# Fitting a minibinder to a DUF3199 family protein

The surface this binder covers is mostly helical, with exposed aromatic side chains among charged and polar ones, and a loop near the start of the chain along one edge. It belongs to a DUF3199 family protein from Lachnospiraceae, and the sequence used may be one domain of it.

Target sequence: MERPWVKPEQVKDYTSSAKVLQRSDTQLAFDIARAEKYVIYYTHNQFKTPEYSSRLPPDVTKAVILLAEAYAKQAIAQKDGMKKSEAFDDYSYTLDTDSNIADSLGLGAMLEDFVLPEEKGKVIMKLRRL

Starting minibinder, 65 residues: MTEEERKNAEAFRLLDRLPERGLYDEVPERNAESFPAPAEMSEKDLDAFMDATTAEAKRILRALQ

Structure prediction before any mutation:
């Protein structure tokens, strides 16, 4: 399936955060691009094989949306931190790595059926009962 | 992810640690003027947008060292 898989409107339709809804489409497109690249990284799967030509698995689409929303929330928290008291340092909590964010969202369980080996040209999916 | 892609992701994380905390949002907004609207981006447009944004992030980090 051709990227972008997810559009800004899909994140806006999902989120209940007023601050995420106020982000520009450009800001969300960047958050989504990070999320899509992370999913490709995590799964070793570009989702360009014939079974994905017309649509993604729903869990993959949802994982991208959740991760993009989390990136958006991180950016908002970072900007809000510029206005907060100097007495409390939140940098380590607002600057989590992509993998820590994905772990906290439980994306591993959503993506595990789509993880490929790092070897190109070989599909291991038949070793998993689908 | 290639080694190049891993280094690019690190550049974005480093921007978030700078005292000027708006840079994560500012860099994509600045570069977007050269690209189609997000709803109209092709995969090629998106890859070029990400590459340009990453290059600008690296330029900013180099200038602050």
């Amino acid at each position: 399936m051709e990227r972008p898989w997810v559009k800004p409107e899909q994140v806006k339709d999902y989120t209940s955060s007023a601050k995420v809804l106020q982000r520009s489409d450009t800001q969300l497109a960047f958050d989504i691009a990070r999320a899509e690249k992370y999913v490709i990284y995590y799964t070793h799967n570009q989702f360009k094989t014939p079974e994905y030509s017309s649509r993604l698995p729903p869990d993959v689409t949802k994982a991208v949306i959740l991760l993009a929303e989390a990136y958006a929330k991180q950016a908002i928290a970072q900007k809000d931190g510029m206005k907060k008291s100097e007495a409390f340092d939140d940098y380590s909590y607002t600057l989590d790595t992509d993998s820590n964010i994905a772990d906290s969202l439980g994306l591993g369980a959503m993506l595990e059926d789509f993880v490929l080996p790092e070897e190109k040209g070989k599909v291991i999916m038949k070793l998993r009962r689908l | 992810m290639t080694e190049e892609e891993r280094k690019n992701a690190e550049a974005f994380r480093l921007l978030d640690r700078l005292p000027e905390r708006g840079l994560y949002d500012e860099v994509p907004e600045r570069n977007a003027e050269s690209f189609p609207a997000p709803a109209e981006m092709s995969e090629k447009d998106l890859d070029a947008f990400m590459d340009a944004t990453t290059a600008e992030a690296k330029r900013i980090l180099r200038a602050l060292q």

All structures and outcomes here came from computation, not experiment.

In the starting model, the binder's second and third helices lay against the target. Binder Tyr24, Pro28, Phe49, Met50 and Thr53 surrounded target Phe30, while binder Asp25, Glu43 and Asp47 formed salt bridges with target Arg23, Lys48 and Arg3, respectively. Each candidate was built from the best design so far, called the reference, and compared with it.

1. The D25Y and E43F changes together reduced predicted affinity. In the reference, binder Asp25 paired with target Arg23, and binder Glu43 paired with target Lys48 while hydrogen bonding to the target's Arg3 backbone. Aromatic rings cannot replace salt bridges, which may explain the loss, but the candidate could not be placed reliably on the target and was dropped.

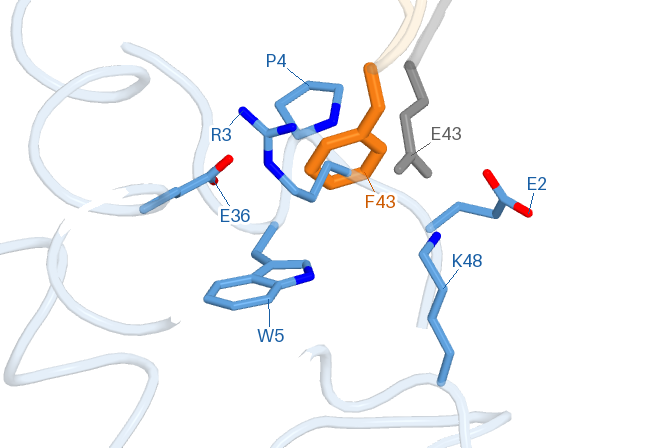
E43F overlaid on the reference pose near target Glu2, Arg3 and Lys48, with the old side chain gray, the new one orange and target residues blue. Only one of the repeated predictions is pictured each time, with dashes for its possible hydrogen bonds; the text counts only contacts that most of the models share.

2. So, D25E with M41F versus the reference: the candidate was predicted to bind far more weakly. Glutamate kept the charge facing target Arg23 but lengthened the side chain, while phenylalanine replaced a loop methionine that only grazed target Pro4. No dependable complex emerged to show which change did the damage.

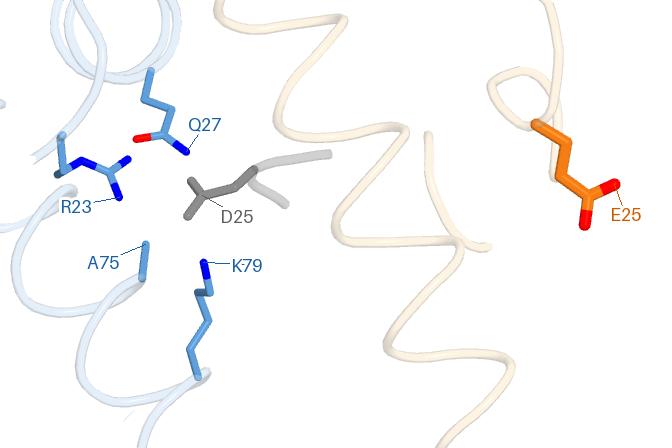
D25E overlaid on the reference pose, beside target Arg23 and Gln27.

3. My read on the prediction for F12Y, R17E and G22M: probably no real difference in affinity. None of the original residues touched the target consistently. The new binder Tyr12 lay against target Gln78 and Lys84 and hydrogen bonded to target Asp89, but the binder sat in a different pose, so these were not simply additions to the old interface. The reference stayed.

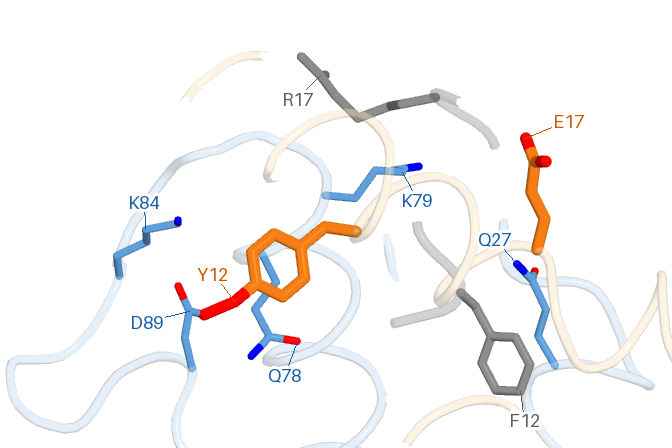
F12Y and R17E, with the old binder overlaid on the new pose and target Gln78, Lys84 and Asp89 drawn.

4. The predicted effect of D25T was weaker binding. Binder Asp25, in the second helix, had rested against target Gln27 as well as pairing with target Arg23. The candidate's placement was uncertain, but this change came alone, so the loss belongs to position 25. A neutral, branched threonine presumably could not stand in for the carboxylate.

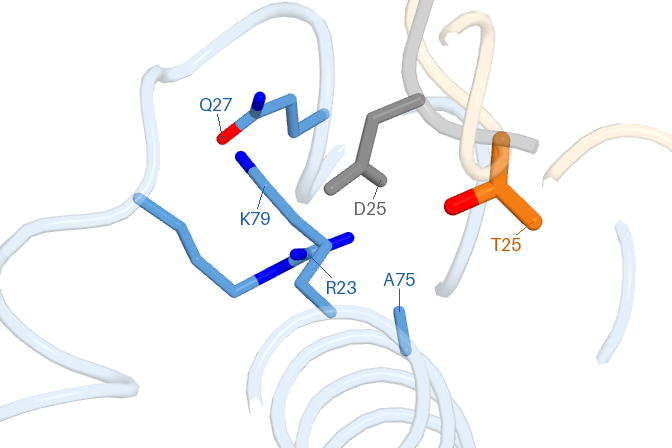
D25T overlaid on the reference pose, near target Arg23 and Gln27.

5. The E29L, E43I and L46H changes sharply reduced predicted affinity. Binder Glu29 had hydrogen bonded to target Ser24, binder Glu43 had engaged target Arg3 and Lys48, and binder Leu46 had leaned on target Arg3 and Pro4. Trading two acids for hydrocarbons plausibly cost polar contacts, though there was no trustworthy pose to confirm it.

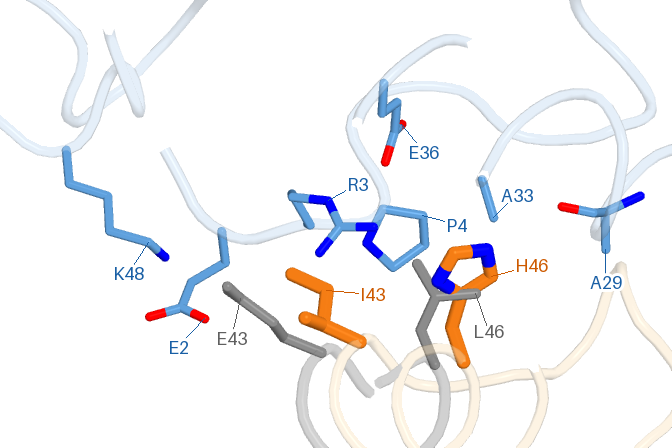
E43I and L46H overlaid on the reference pose, with target Arg3, Pro4 and Lys48.

6. So, R21Y, P28E and P38R versus the reference: modelled binding was weaker. Binder Arg21 had no regular partner, but binder Pro28 touched target Phe30, and binder Pro38, in a loop, lay against target Asp25, Thr26 and Ala29. Long charged side chains may have suited these compact sites poorly, although their new contacts could not be established.

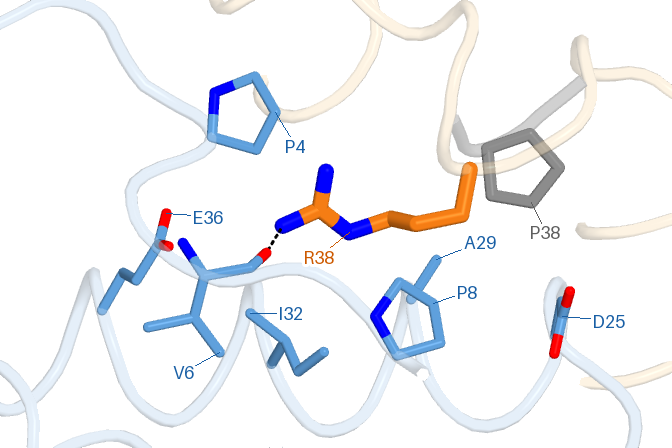
P38R among target Pro8, Asp25, Ala29 and Ile32.

7. My read on E5Q, D16H and Y24E: probably a large loss in predicted affinity. Of the three binder residues, only Tyr24 had been firmly engaged, nestling against target Phe30, Arg34 and Ala75 and hydrogen bonding to target Asp31 and Arg34. Glutamate removed the ring and could repel Asp31. That makes Y24E the main suspect, though the candidate had no well-defined pose.

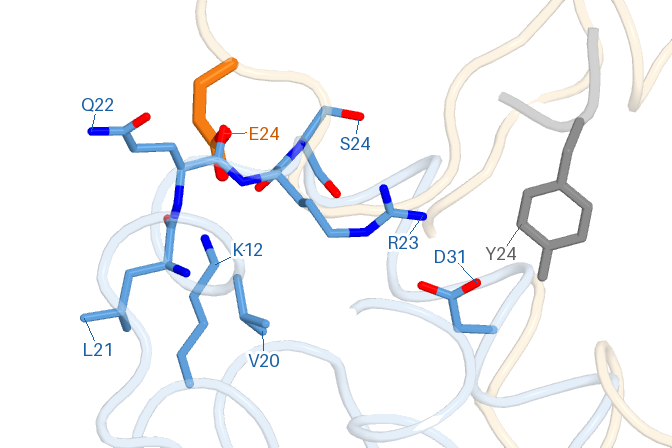
Y24E overlaid on the reference pose, with target Arg23, Ser24 and Asp31.

8. The expected effect of M1I was neither stronger nor weaker binding. The binder's first residue went from brushing target Tyr41 to brushing target Glu118 and Lys120, with minor contact changes elsewhere. Such a loosely engaged chain end probably had little to contribute, and methionine was retained.

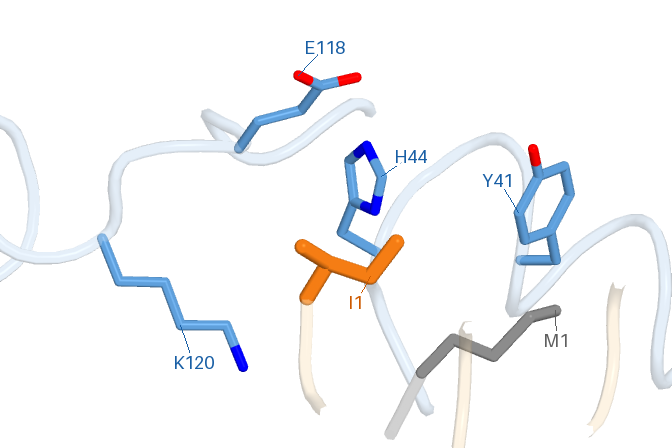
M1I, with the old binder overlaid on the new pose, near target Tyr41, Glu118 and Lys120.

9. The A39E change was neutral for predicted affinity. Binder Ala39 sat in a loop without a lasting contact, and glutamate brought a negative charge near target Asp25. Any repulsion was apparently mild, perhaps because a loop side chain can turn toward water. The change was not kept.

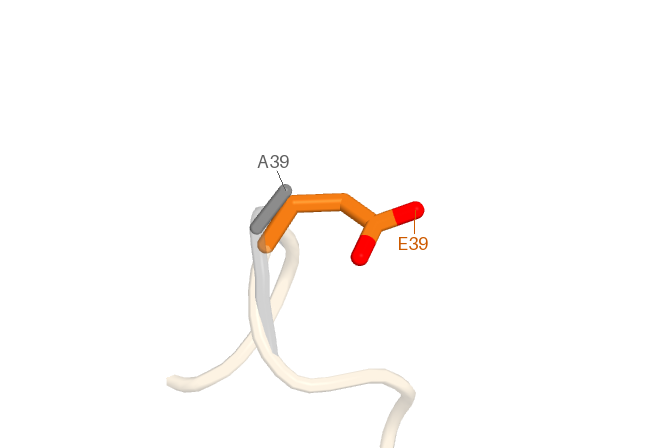
A39E, with no target residue close enough to draw.

10. So, M50F versus the reference: the candidate was predicted to bind far more tightly. Binder Met50, in the third helix, had touched target Phe30 and Ala33. Phenylalanine kept the Phe30 contact and reached target Arg34 and Lys37. A broad, rigid ring probably fitted well between an aromatic neighbour and the hydrocarbon stems of those basic residues. This candidate became the reference.

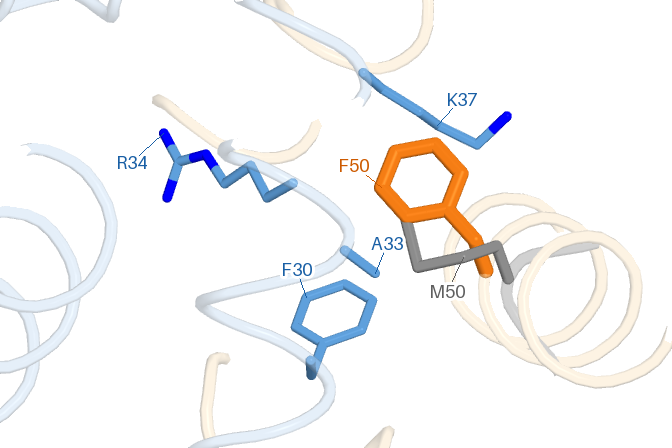
M50F beside target Phe30, Ala33, Arg34 and Lys37.

11. My read on N8S, D16N and L46Q: probably a gain in predicted affinity. Binder position 16 traded a salt bridge with target Arg34 for hydrogen bonds to target Arg34 and Asp98. An amide both donates and accepts hydrogen bonds, which may suit a site between opposite charges. Binder Gln46 added hydrogen bonds to target Arg3 and Glu36, while binder position 8 still only skimmed target Lys37. The credit could not be divided, and all three changes entered the reference.

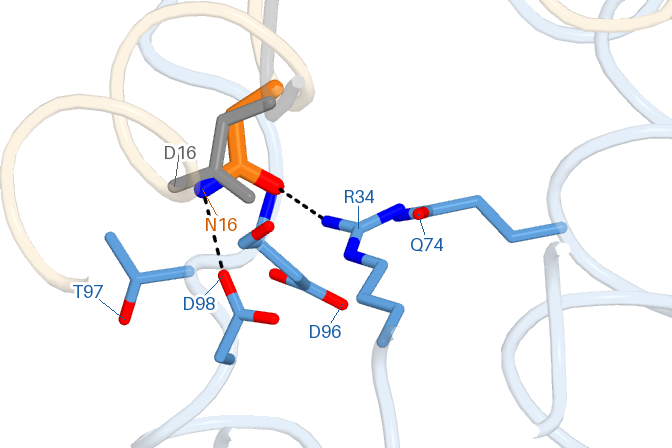
D16N with target Arg34, Gln74, Thr97 and Asp98.

12. The computed effect of E5S with Y24V was much weaker binding. By now, binder Glu5 lay against target Tyr41 and hydrogen bonded to target His44. Serine has less reach, and valine offers neither binder Tyr24's ring for target Phe30 nor its hydroxyl for target Asp31 and Arg34. Either loss could have mattered, and the model gave no clear arrangement of the chains.

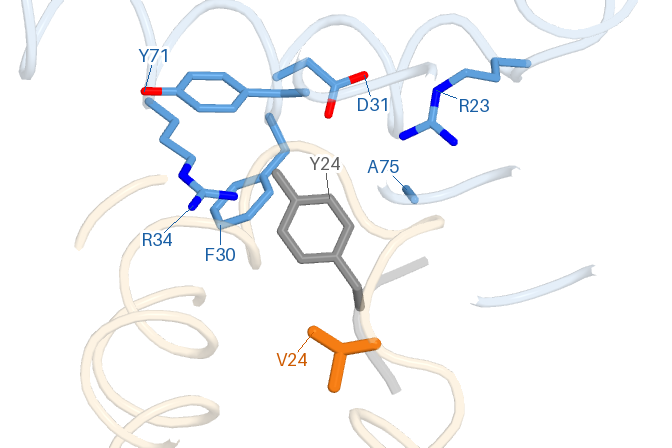
Y24V overlaid on the reference pose, among target Phe30, Asp31, Arg34 and Ala75.

13. The E43Q and F49N changes greatly reduced predicted affinity. Binder Glu43 had formed salt bridges with target Arg3 and Lys48, and binder Phe49 had covered target Thr26, Ala29 and Phe30. The candidate's position was unresolved, but the third helix likely lost both charge pairing and hydrophobic packing.

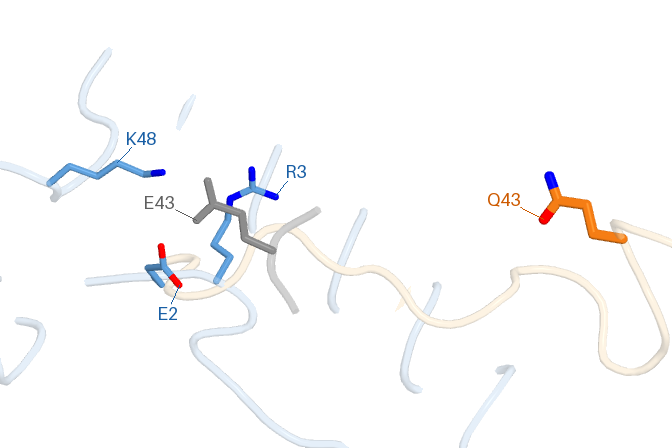
E43Q overlaid on the reference pose, near target Glu2, Arg3 and Lys48.

14. So, P19E versus the reference: the two were predicted to bind about equally. Binder Pro19, in the first helix, had touched target Gln78 and Leu95. Glutamate kept the Gln78 contact and hydrogen bonded to target Gln74 and the target's Ala75 backbone. Those bonds may only have repaid the cost of drawing a charge out of water. Proline stayed.

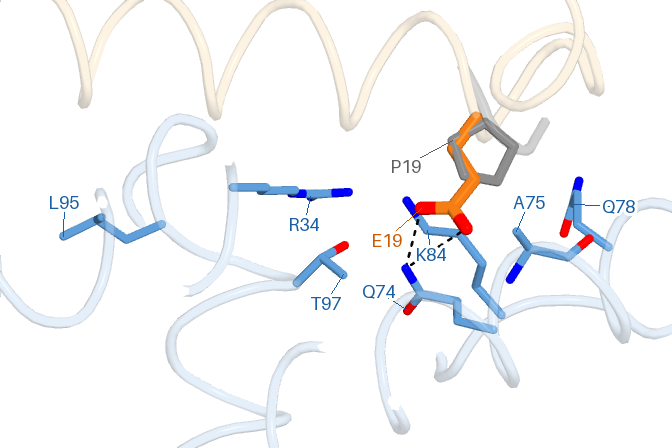
P19E beside target Gln74, Ala75, Gln78 and Leu95.

15. My read on E5A with Q46S: probably a loss in modelled affinity. Binder Ala5 still touched target Tyr41 but lost target His44. Binder Ser46 still touched target Pro4 but gave up target Ala33 and the hydrogen bonds to target Arg3 and Glu36. Shorter side chains seem to have thinned the interface in two places, with neither isolated as the cause.

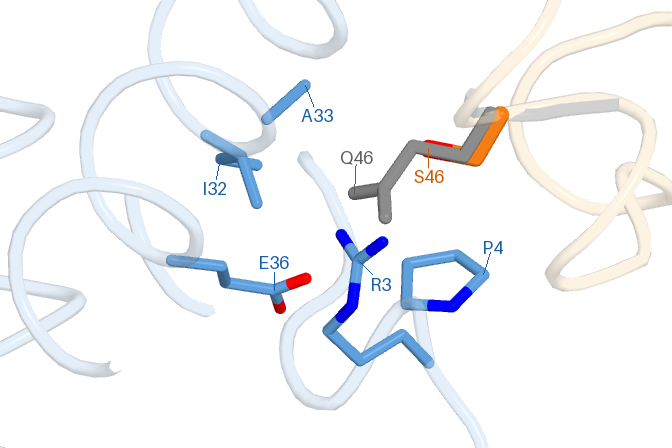
Q46S with target Arg3, Pro4, Ala33 and Glu36.

16. The predicted effect of M1N with E43Q was far weaker binding. In this reference, binder Met1 rested on target Tyr41, and binder Glu43 paired with target Arg3 and Lys48. No credible pose was found. A second large loss involving glutamine, which keeps glutamate's shape, suggested that the charge at position 43 mattered, although E43Q was never tested alone.

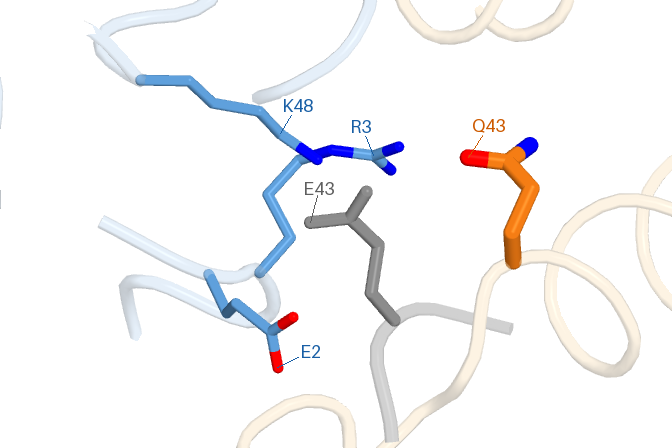
E43Q overlaid on the reference pose, with target Glu2, Arg3 and Lys48.

17. The F12W, Y24N and D25S changes cut predicted affinity steeply. Binder Phe12, initially unengaged, now sat among target Arg34, Lys37, Tyr38, Tyr41 and Asp98, where tryptophan might have been too bulky. However, removing the binder's Tyr24 ring and Asp25 charge could also explain the result, and the complex was too uncertain to tell.

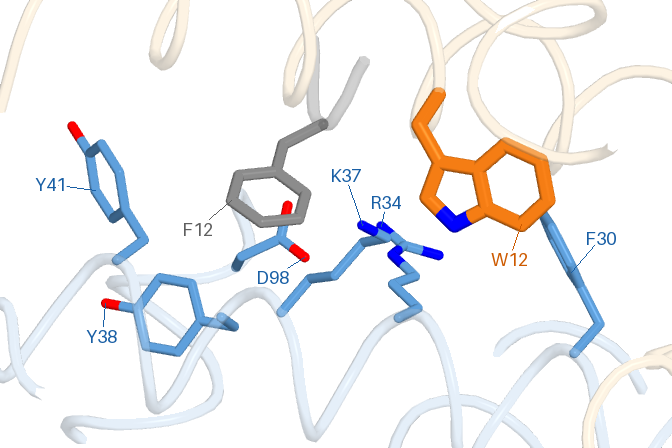
F12W overlaid on the reference pose, among target Arg34, Lys37, Tyr38 and Tyr41.

18. So, F12H with P19V versus the reference: computed binding was much weaker. The pose shifted, neither new residue held a contact, and binder Ala9 left target Tyr41. Histidine is smaller and more polar than phenylalanine, so it may have anchored the first helix poorly beside target Tyr38 and Tyr41. Losing binder Pro19's contacts with target Gln78 and Leu95 could also have contributed.

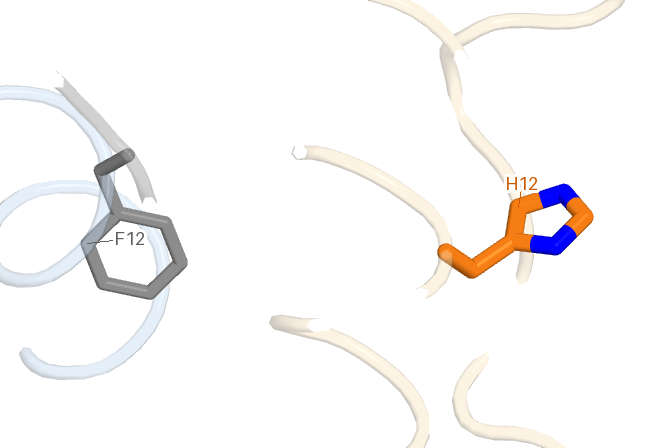
F12H, with the old binder overlaid on the new pose and no target residue close enough to draw.

19. My read on P28V with Q46I: probably a gain in computed affinity. Binder Val28 touched target Phe30 as proline had, while binder Ile46 lost glutamine's hydrogen bonds and only grazed target Arg3, Pro4 and Ala33. Elsewhere, binder Asn16 and Glu29 gained hydrogen bonds to target Gln74 and Gln27, respectively, though some packing was lost. The contacts do not clearly explain the improvement. Both changes were kept.

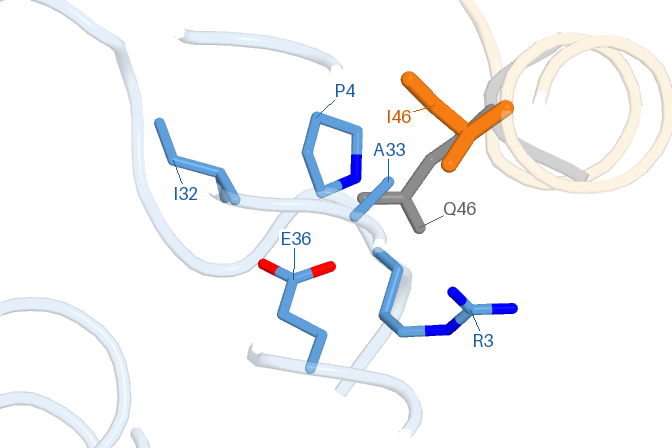
Q46I near target Arg3, Pro4, Ala33 and Glu36.

That last candidate was the best overall. It differed from the start by N8S, D16N, P28V, L46I and M50F, had a confidently modelled interface, and was predicted to bind far better.

Final sequence: MTEEERKSAEAFRLLNRLPERGLYDEVVERNAESFPAPAEMSEKDIDAFFDATTAEAKRILRALQ

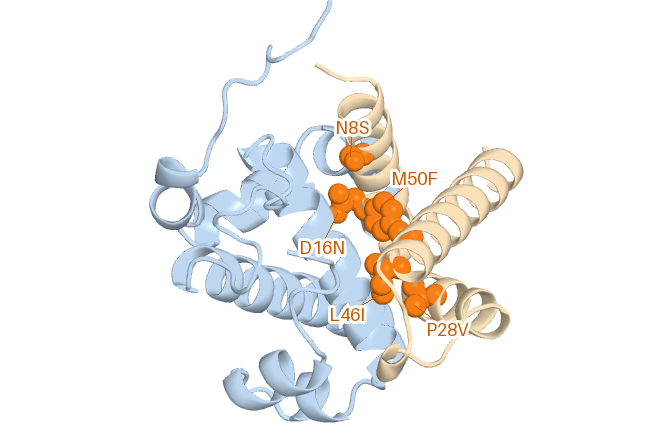
The final complex, with the target pale blue, the binder pale orange and side chains that differ from the start as orange spheres.

Against this target, the predictions favor a hydrophobic cluster around target Phe30, supplied by binder Leu15, Tyr24, Val28, Phe49, Phe50 and Thr53. Phenylalanine at binder position 50 has the clearest support, since it produced a large predicted gain alone. Tyrosine appears to suit position 24 because it both packs and hydrogen bonds. Along the binder's first helix, the favored design puts Phe12 against target Tyr38 and Tyr41, and a neutral amide, Asn16, between target Arg34 and Asp98.

Around that core, the predictions favor acids facing the target's basic residues: aspartate at binder position 25 for target Arg23, and glutamate at 43 for target Arg3 and Lys48. Binder position 46 appeared in improved designs as both glutamine and isoleucine, so its hydrogen bonds seem dispensable. The changes to avoid are removing those two acids or replacing the rings at binder positions 12, 24 and 49 with smaller or more polar side chains, though most of that evidence came from combined changes.